Tuning an antibody Fv against bacterial S23 ribosomal protein

The starting design is an antibody Fv that sits across two helical stretches of the bacterial S23 ribosomal protein and a loop near its C-terminus. All structures here are computed, and every binding outcome is a prediction drawn from a modeled interface, not a measurement.

Target: MPSNIAEGMTRPTIKDRIRFLHIARGSCAELRTQIYIGMEIDYIHREKGLQWVAETKEIAAMLSGLIHKQFDFGKC

Starting design: VH: QVQLVQSGAEVKKPGASVKVSCKASGYDFADNFIHWVRQAPGQGLEWMGYIEVGLGLTKYNEKFKGKATMTSDTSASTAYMELSSLRSDDTAVYYCARLDLQTLALDYWGQGTTVTVSS VL: DIVMTQSPSTLSASVGDRVTITCKASQSVDDDLAWYQQKPGKAPKLLISDATTLESGVPSRFSGSGSGTEFTLTISSLQPDDFATYFCQQSDLLPFTFGQGTKLEIK

Here is the predicted structure of the unmutated complex.
């Protein structure tokens, strides 16, 4: 009985994969906003905060490239 | 409010080039895709391709490879499409539109840019 | 390429009528189908995404149904503002493709 549950799961569709990657990019943008606020209220040192902002931009760019790649997988 | 504003109408002679702009506002341009769609006079809609505007990554409908070149300028929140070696059958209205990544539908459209090619 | 075929090409109807436009795909596009309204001289406007989901700000008299290869757009009580051309579009596979359009004329 449990083995049939594993076999019944379908692979995520291209749309589902894009949706997941888009949500991940939204989380990066939210984190970036929180870092800017932290610098403004002096909870985060400006130099370190800017480094973290740059890292969130790099991650968002990788996620955008992955979304673009999903359109390659629709047909053989 | 999400808005896409395109450059004005163009009249060109055969063999010329034209570059249409599409300026976005009201959303984070850099995290999105701009699609281009053409509509010849009295005809339906034809998908031309897209650009992922942050990285400049493109996909073209095979029909328009070599005709269309899509670029972007994230600092200006603007996408561009250049049409080269214009012919009279390139006469059409060209639309830019934003891809909704949740549904893969084109949820916001520019007003269209009319390109007329005549000798 | 996935061919999208709409019927009818032209539809005449009166205010208050229930009208149905159909869209047939040459292969399954799952629910990756959108409906657009276009008025003369204007850009298309998204009405329905995911075959059945009504977009924000679109009147509730519009509805979509179907999946796979056959889809319908229904206007339950036609209004004067609904005079337009309607397009279906699949986004399951590049190149994205549109139906040829249905011109709705109000008498």
């Amino acid at each position: 009985m449990p083995s049939n549950i594993a076999e019944g799961m379908t692979r995520p569709t291209i749309k589902d994969r894009i949706r997941f990657l888009h949500i991940a990019r939204g989380s990066c943008a939210e984190l970036r906003t929180q870092i800017y606020i932290g610098m403004e209220i002096d909870y985060i040192h400006r130099e370190k905060g800017l480094q973290w902002v740059a890292e969130t931009k790099e991650i968002a760019a990788m996620l955008s490239g992955l979304i673009h790649k999903q359109f390659d997988f629709g047909k053989c | 409010q999400v808005q896409l504003v395109q450059s004005g109408a163009e009249v060109k002679k055969p063999g010329a080039s034209v570059k249409v702009s599409c300026k976005a506002s009201g959303y984070d341009f850099a995290d999105n895709f701009i699609h281009w769609v053409r509509q010849a006079p009295g005809q339906g809609l034809e998908w031309m391709g897209y650009i992922e505007v942050g990285l400049g990554l493109t996909k073209y409908n095979e029909k328009f490879k070599g005709k269309a070149t899509m670029t972007s300028d994230t600092s200006a929140s603007t996408a561009y499409m250049e049409l080269s070696s214009l012919r009279s059958d390139d006469t059409a209205v060209y639309y830019c539109a934003r891809l909704d990544l949740q549904t893969l539908a084109l949820d916001y459209w520019g007003q269209g840019t009319t390109v007329t090619v005549s000798s | 390429d996935i061919v999208m075929t709409q019927s009818p090409s032209t539809l005449s109807a009166s205010v208050g009528d229930r009208v149905t436009i159909t869209c047939k795909a040459s292969q399954s596009v799952d629910d990756d189908l959108a409906w657009y309204q276009q008025k003369p001289g204007k850009a298309p406007k998204l009405l329905i995404s995911d075959a059945t989901t009504l977009e924000s700000g679109v009147p509730s008299r519009f509805s979509g149904s179907g999946s796979g290869t056959e889809f319908t757009l229904t206007i339950s009580s036609l209004q004067p503002d609904d005079f337009a051309t309607y397009f279906c579009q699949q986004s399951d596979l590049l190149p994205f493709t549109f139906g040829q359009g249905t011109k709705l004329e109000i008498k």

Residues are numbered sequentially along each chain, not by an antibody scheme. On one side of the site, VL Asp31, Asp32 and Asp50 form salt bridges with target Lys15, while VH Leu101, Gln102 and Leu104 cover target Lys15, Ile18, Arg19 and His22. On the other, VH Phe33, Tyr50 and Leu57 surround target His68. VH Tyr50, VL Leu94 and VL Phe96 meet target Phe71, and VH Lys59 pairs with target Asp72.

The first variant combines VH L57N, T58Q and K59I and is predicted to bind much more weakly than the start. It replaces the leucine against target His68 and removes the charge facing Asp72. No reliable pose emerges, so the new contacts are unknown, and the three effects cannot be separated.

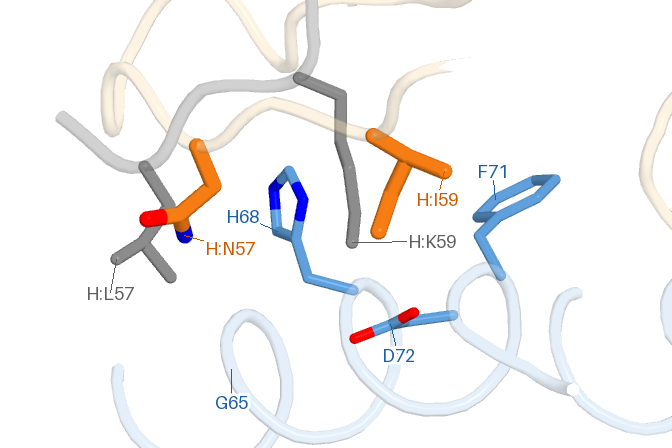
VH K59I and L57N near target Gly65, His68, Phe71 and Asp72, with old side chains gray, new ones orange and target residues blue. Here and below, any dashes link polar atoms that lie close in one sampled model; some don't hold up in repeat predictions, and the text doesn't count them.

VH D31E ranks about the same as the start. The longer side chain adds contact with target Arg25, but the hydrogen bond to that residue comes from the binder's backbone, which either acid supplies. The change is not kept.

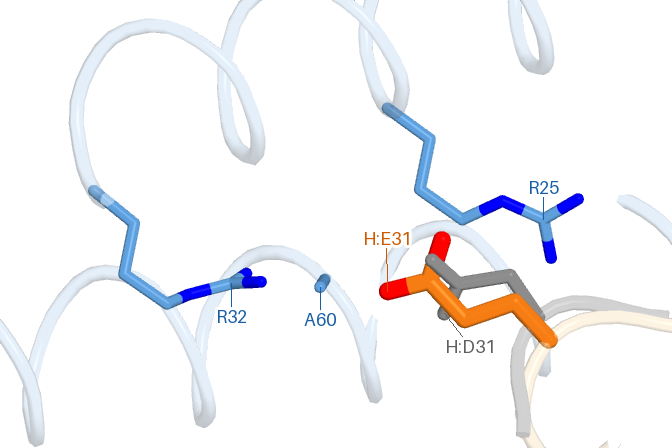
VH D31E with target Arg25, Arg32 and Ala60.

Together, VH E52L, L57Q and Q102D leave predicted binding essentially unchanged. In VH, Leu52 rests more fully on target Ser64, Gln57 stays against His68, and Asn32 gains a hydrogen bond to Arg25. VH Asp102, however, holds target Arg19 only through its backbone, losing the glutamine's side-chain bond and packing. Gains and losses may cancel, and the start remains the current lead.

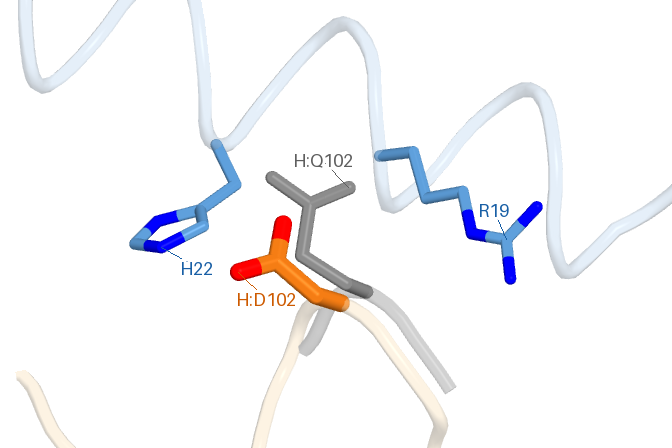
VH Q102D beside target Arg19 and His22.

A variant with VH E52H, VH T103Q and VL L94V ranks far worse. The original VH residues only graze target Ser64 and Lys15, whereas VL Leu94 lies against Phe71. A shorter valine might cover that ring less well, but without a dependable pose any of the three could be responsible.

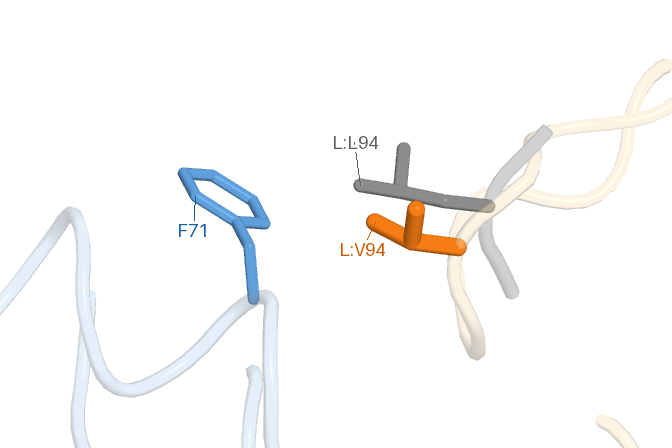
VL L94V beside target Phe71.

Combining VH L57F, VH L104Q and VL F96Y is predicted to diminish binding sharply. All three original residues make nonpolar contacts, respectively with target His68, with Lys15 and Ile18, and with Phe71. Extra bulk or polarity plausibly disturbs that fit, although the variant cannot be placed with confidence.

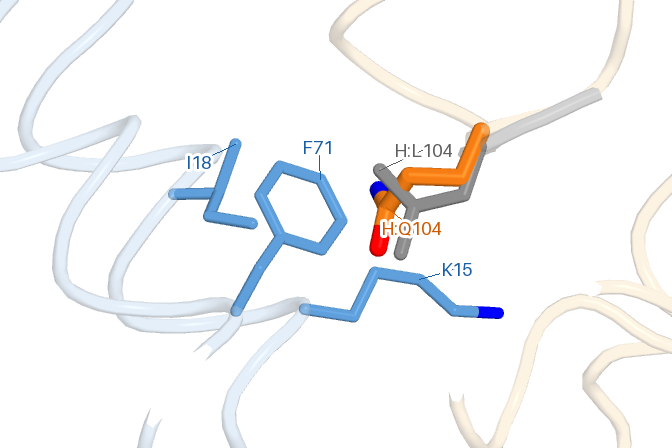
VH L104Q, laid onto the earlier design's pose, with target Lys15, Ile18 and Phe71.

VH N32Y makes little difference to predicted binding and is set aside. The asparagine brushes target Arg25 and the tyrosine brushes His22, so the larger ring apparently finds little extra surface to cover.

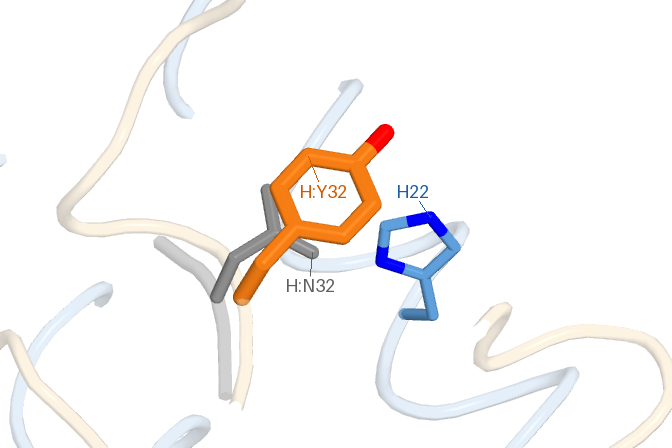
VH N32Y near target His22.

The variant pairing VH T103N with VL D30Y is predicted to bind more tightly and becomes the current lead. Local contacts do not explain why: VH residue 103 still only skims target Lys15, and VL residue 30 has no stable contact before or after. Elsewhere, VH Lys59 trades its salt bridge with target Asp72 for hydrogen bonds to the backbone of His68 and Phe71, and VH Tyr50 also bonds to the His68 backbone. This suggests a small shift in how the Fv sits.

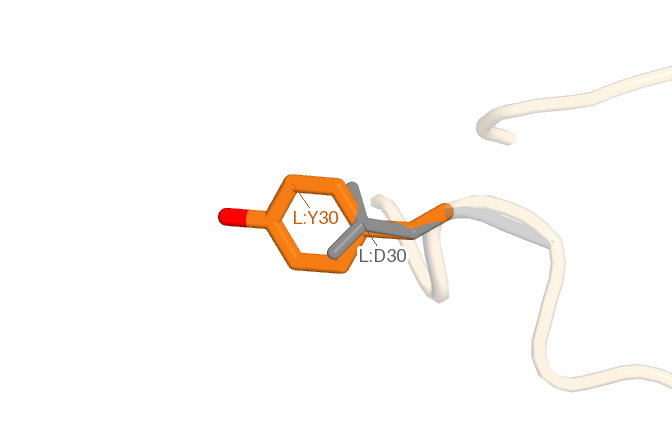
VL D30Y, with the old binder laid onto the new pose and no target residue close enough to draw.

Against this lead, VH L99M with L104K ranks much worse. Both leucines touch target Phe71, and Leu104 also lies along target Lys15 and Ile18. The new pose is uncertain, but a lysine here would bring positive charge into a nonpolar patch beside another lysine, which is likely costly.

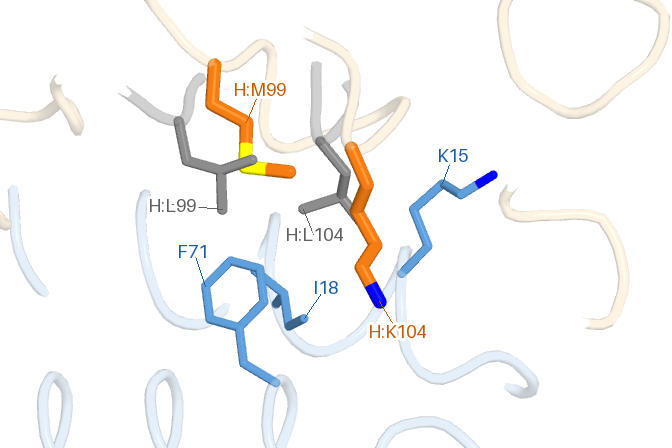
VH L104K and L99M with target Lys15, Ile18 and Phe71.

With VH E52F alone, the Fv is predicted to bind far more weakly. In the current lead, the glutamate rests on target Ser64. A bulky ring may not fit among the present neighbors, though there is no trustworthy pose to confirm this.

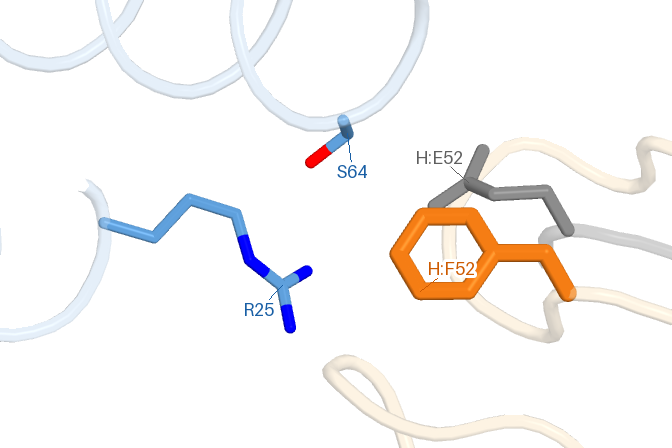
VH E52F near target Arg25 and Ser64.

VH E52D is predicted to diminish binding greatly, and it too yields no reliable pose. Aspartate keeps the charge but is one carbon shorter, so negative charge alone does not seem to account for the glutamate's role beside target Ser64.

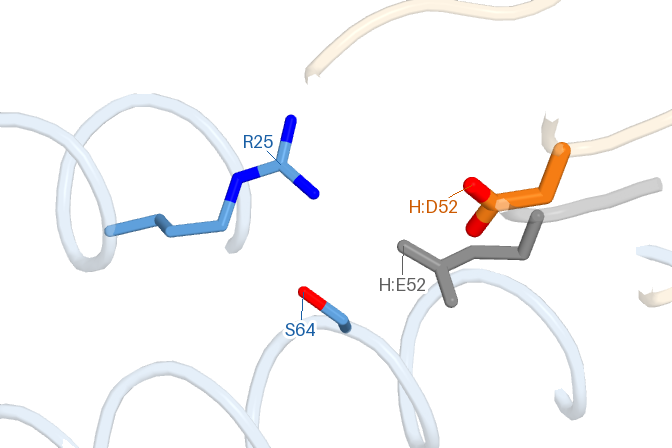
VH E52D near target Arg25 and Ser64.

VH Q102M is predicted to boost binding and is carried forward. In the current lead, the glutamine contacts target His22 and bonds to Arg19 through its own backbone. Methionine preserves both interactions and adds packing against Arg19. Its flexible, nonpolar side chain probably suits the carbon stem of the arginine and the face of the histidine.

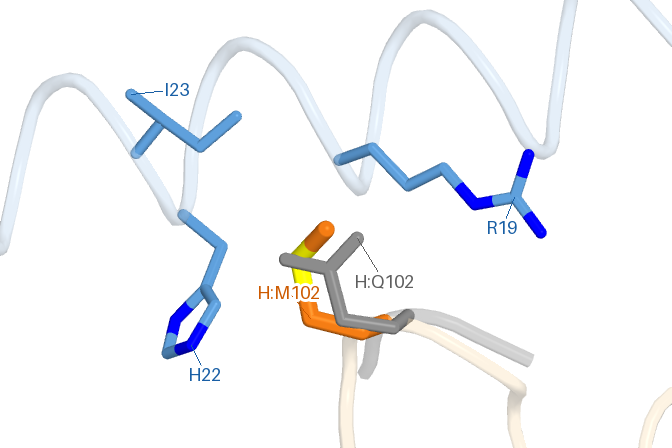
VH Q102M with target Arg19, His22 and Ile23.

A variant carrying VH F33W, VH E52F and VL D32S ranks better and becomes the current lead. VH Trp33 retains target Ile67 and Phe71, gives up His68, and reaches Arg25 and Ser64. VH Phe52 lies on Ser64 as the glutamate did. VL Ser32 loses the salt bridge to target Lys15, while VL Tyr30 now meets Thr13. E52F ranks far worse on its own in the earlier lead, so its effect evidently depends on context. The broad tryptophan, which shares Ser64 with it, may help accommodate it, but no variant isolates that effect.

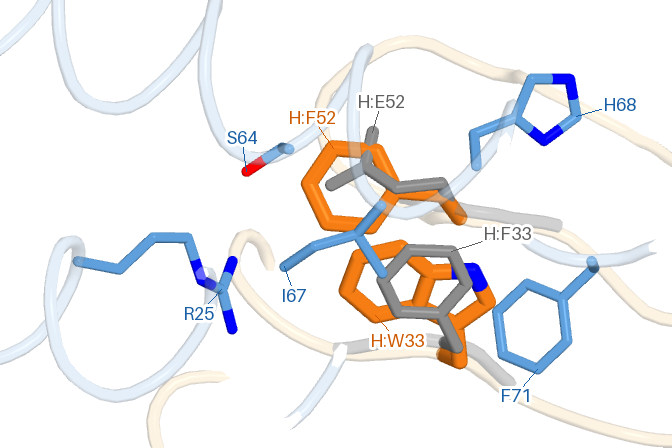
VH F33W and E52F with target Arg25, Ser64, Ile67, His68 and Phe71.

VL L93R ranks level with the current lead and is not adopted. Leucine and arginine both lie against target Gly74, which has no side chain and seems to ask little of its partner.

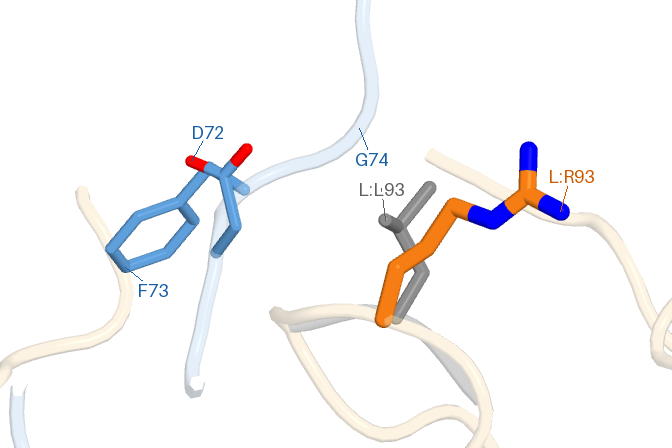
VL L93R beside target Asp72, Phe73 and Gly74.

VH L57N by itself is predicted to bind much more weakly. Asparagine still touches target His68, but VH Tyr50 and Lys59 lose their hydrogen bonds to the target backbone, and Lys59 returns to its salt bridge with Asp72. Leucine may therefore support that bonding network. Since glutamine is tolerated here in an earlier combination, asparagine's shape or reach may matter as much as its polarity.

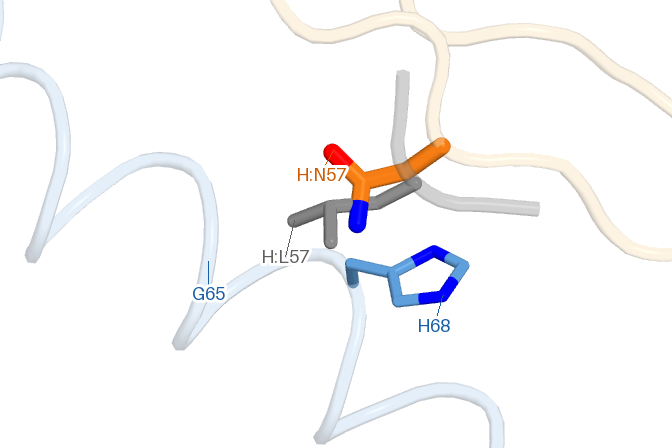
VH L57N beside target Gly65 and His68.

VH T58A with VL L93P leaves predicted binding about where it was, and neither is kept. Alanine, like threonine, hardly reaches target His68, and proline maintains the contact with Gly74. A new contact between VL Asp92 and target Ile14 brings no clear net benefit.

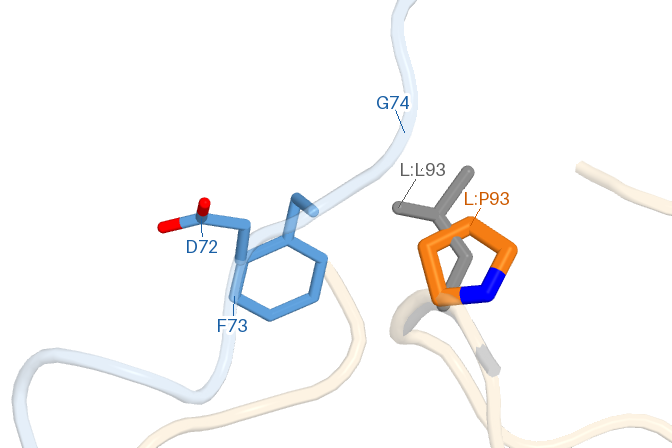
VL L93P beside target Asp72, Phe73 and Gly74.

The best design overall carries VH F33W, E52F, Q102M and T103N with VL D30Y and D32S. It is predicted to bind far more tightly than the start, and its interface is modeled with moderate confidence.

Final design: VH: QVQLVQSGAEVKKPGASVKVSCKASGYDFADNWIHWVRQAPGQGLEWMGYIFVGLGLTKYNEKFKGKATMTSDTSASTAYMELSSLRSDDTAVYYCARLDLMNLALDYWGQGTTVTVSS VL: DIVMTQSPSTLSASVGDRVTITCKASQSVYDSLAWYQQKPGKAPKLLISDATTLESGVPSRFSGSGSGTEFTLTISSLQPDDFATYFCQQSDLLPFTFGQGTKLEIK

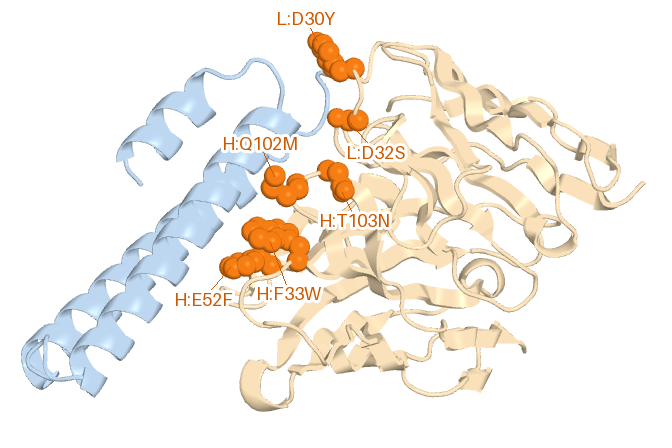
The final complex, with the target pale blue, the binder pale orange and side chains that differ from the start as orange spheres.

Against this target, the predictions favor aromatic and aliphatic cover for Phe71, supplied by VH Trp33, Tyr50, Leu99 and Leu104 and by VL Leu94 and Phe96. At target His68, they favor leucine at VH 57, with VH Tyr50 and Lys59 donating hydrogen bonds to the target backbone. Along target Ile18, Arg19, His22 and Ile23, they favor nonpolar side chains such as VH Leu101 and Met102. The acidic VL Asp31 and Asp50 remain paired with target Lys15, while a third acid at VL 32 appears dispensable.

VH 31, 32 and 58 and VL 93 each tolerate some change without predicted gain. The predictions argue against asparagine at VH 57, aspartate at VH 52, and phenylalanine at VH 52 without its accompanying changes. Polar or charged residues at VH 104 also look unfavorable, although that evidence comes only from combined changes.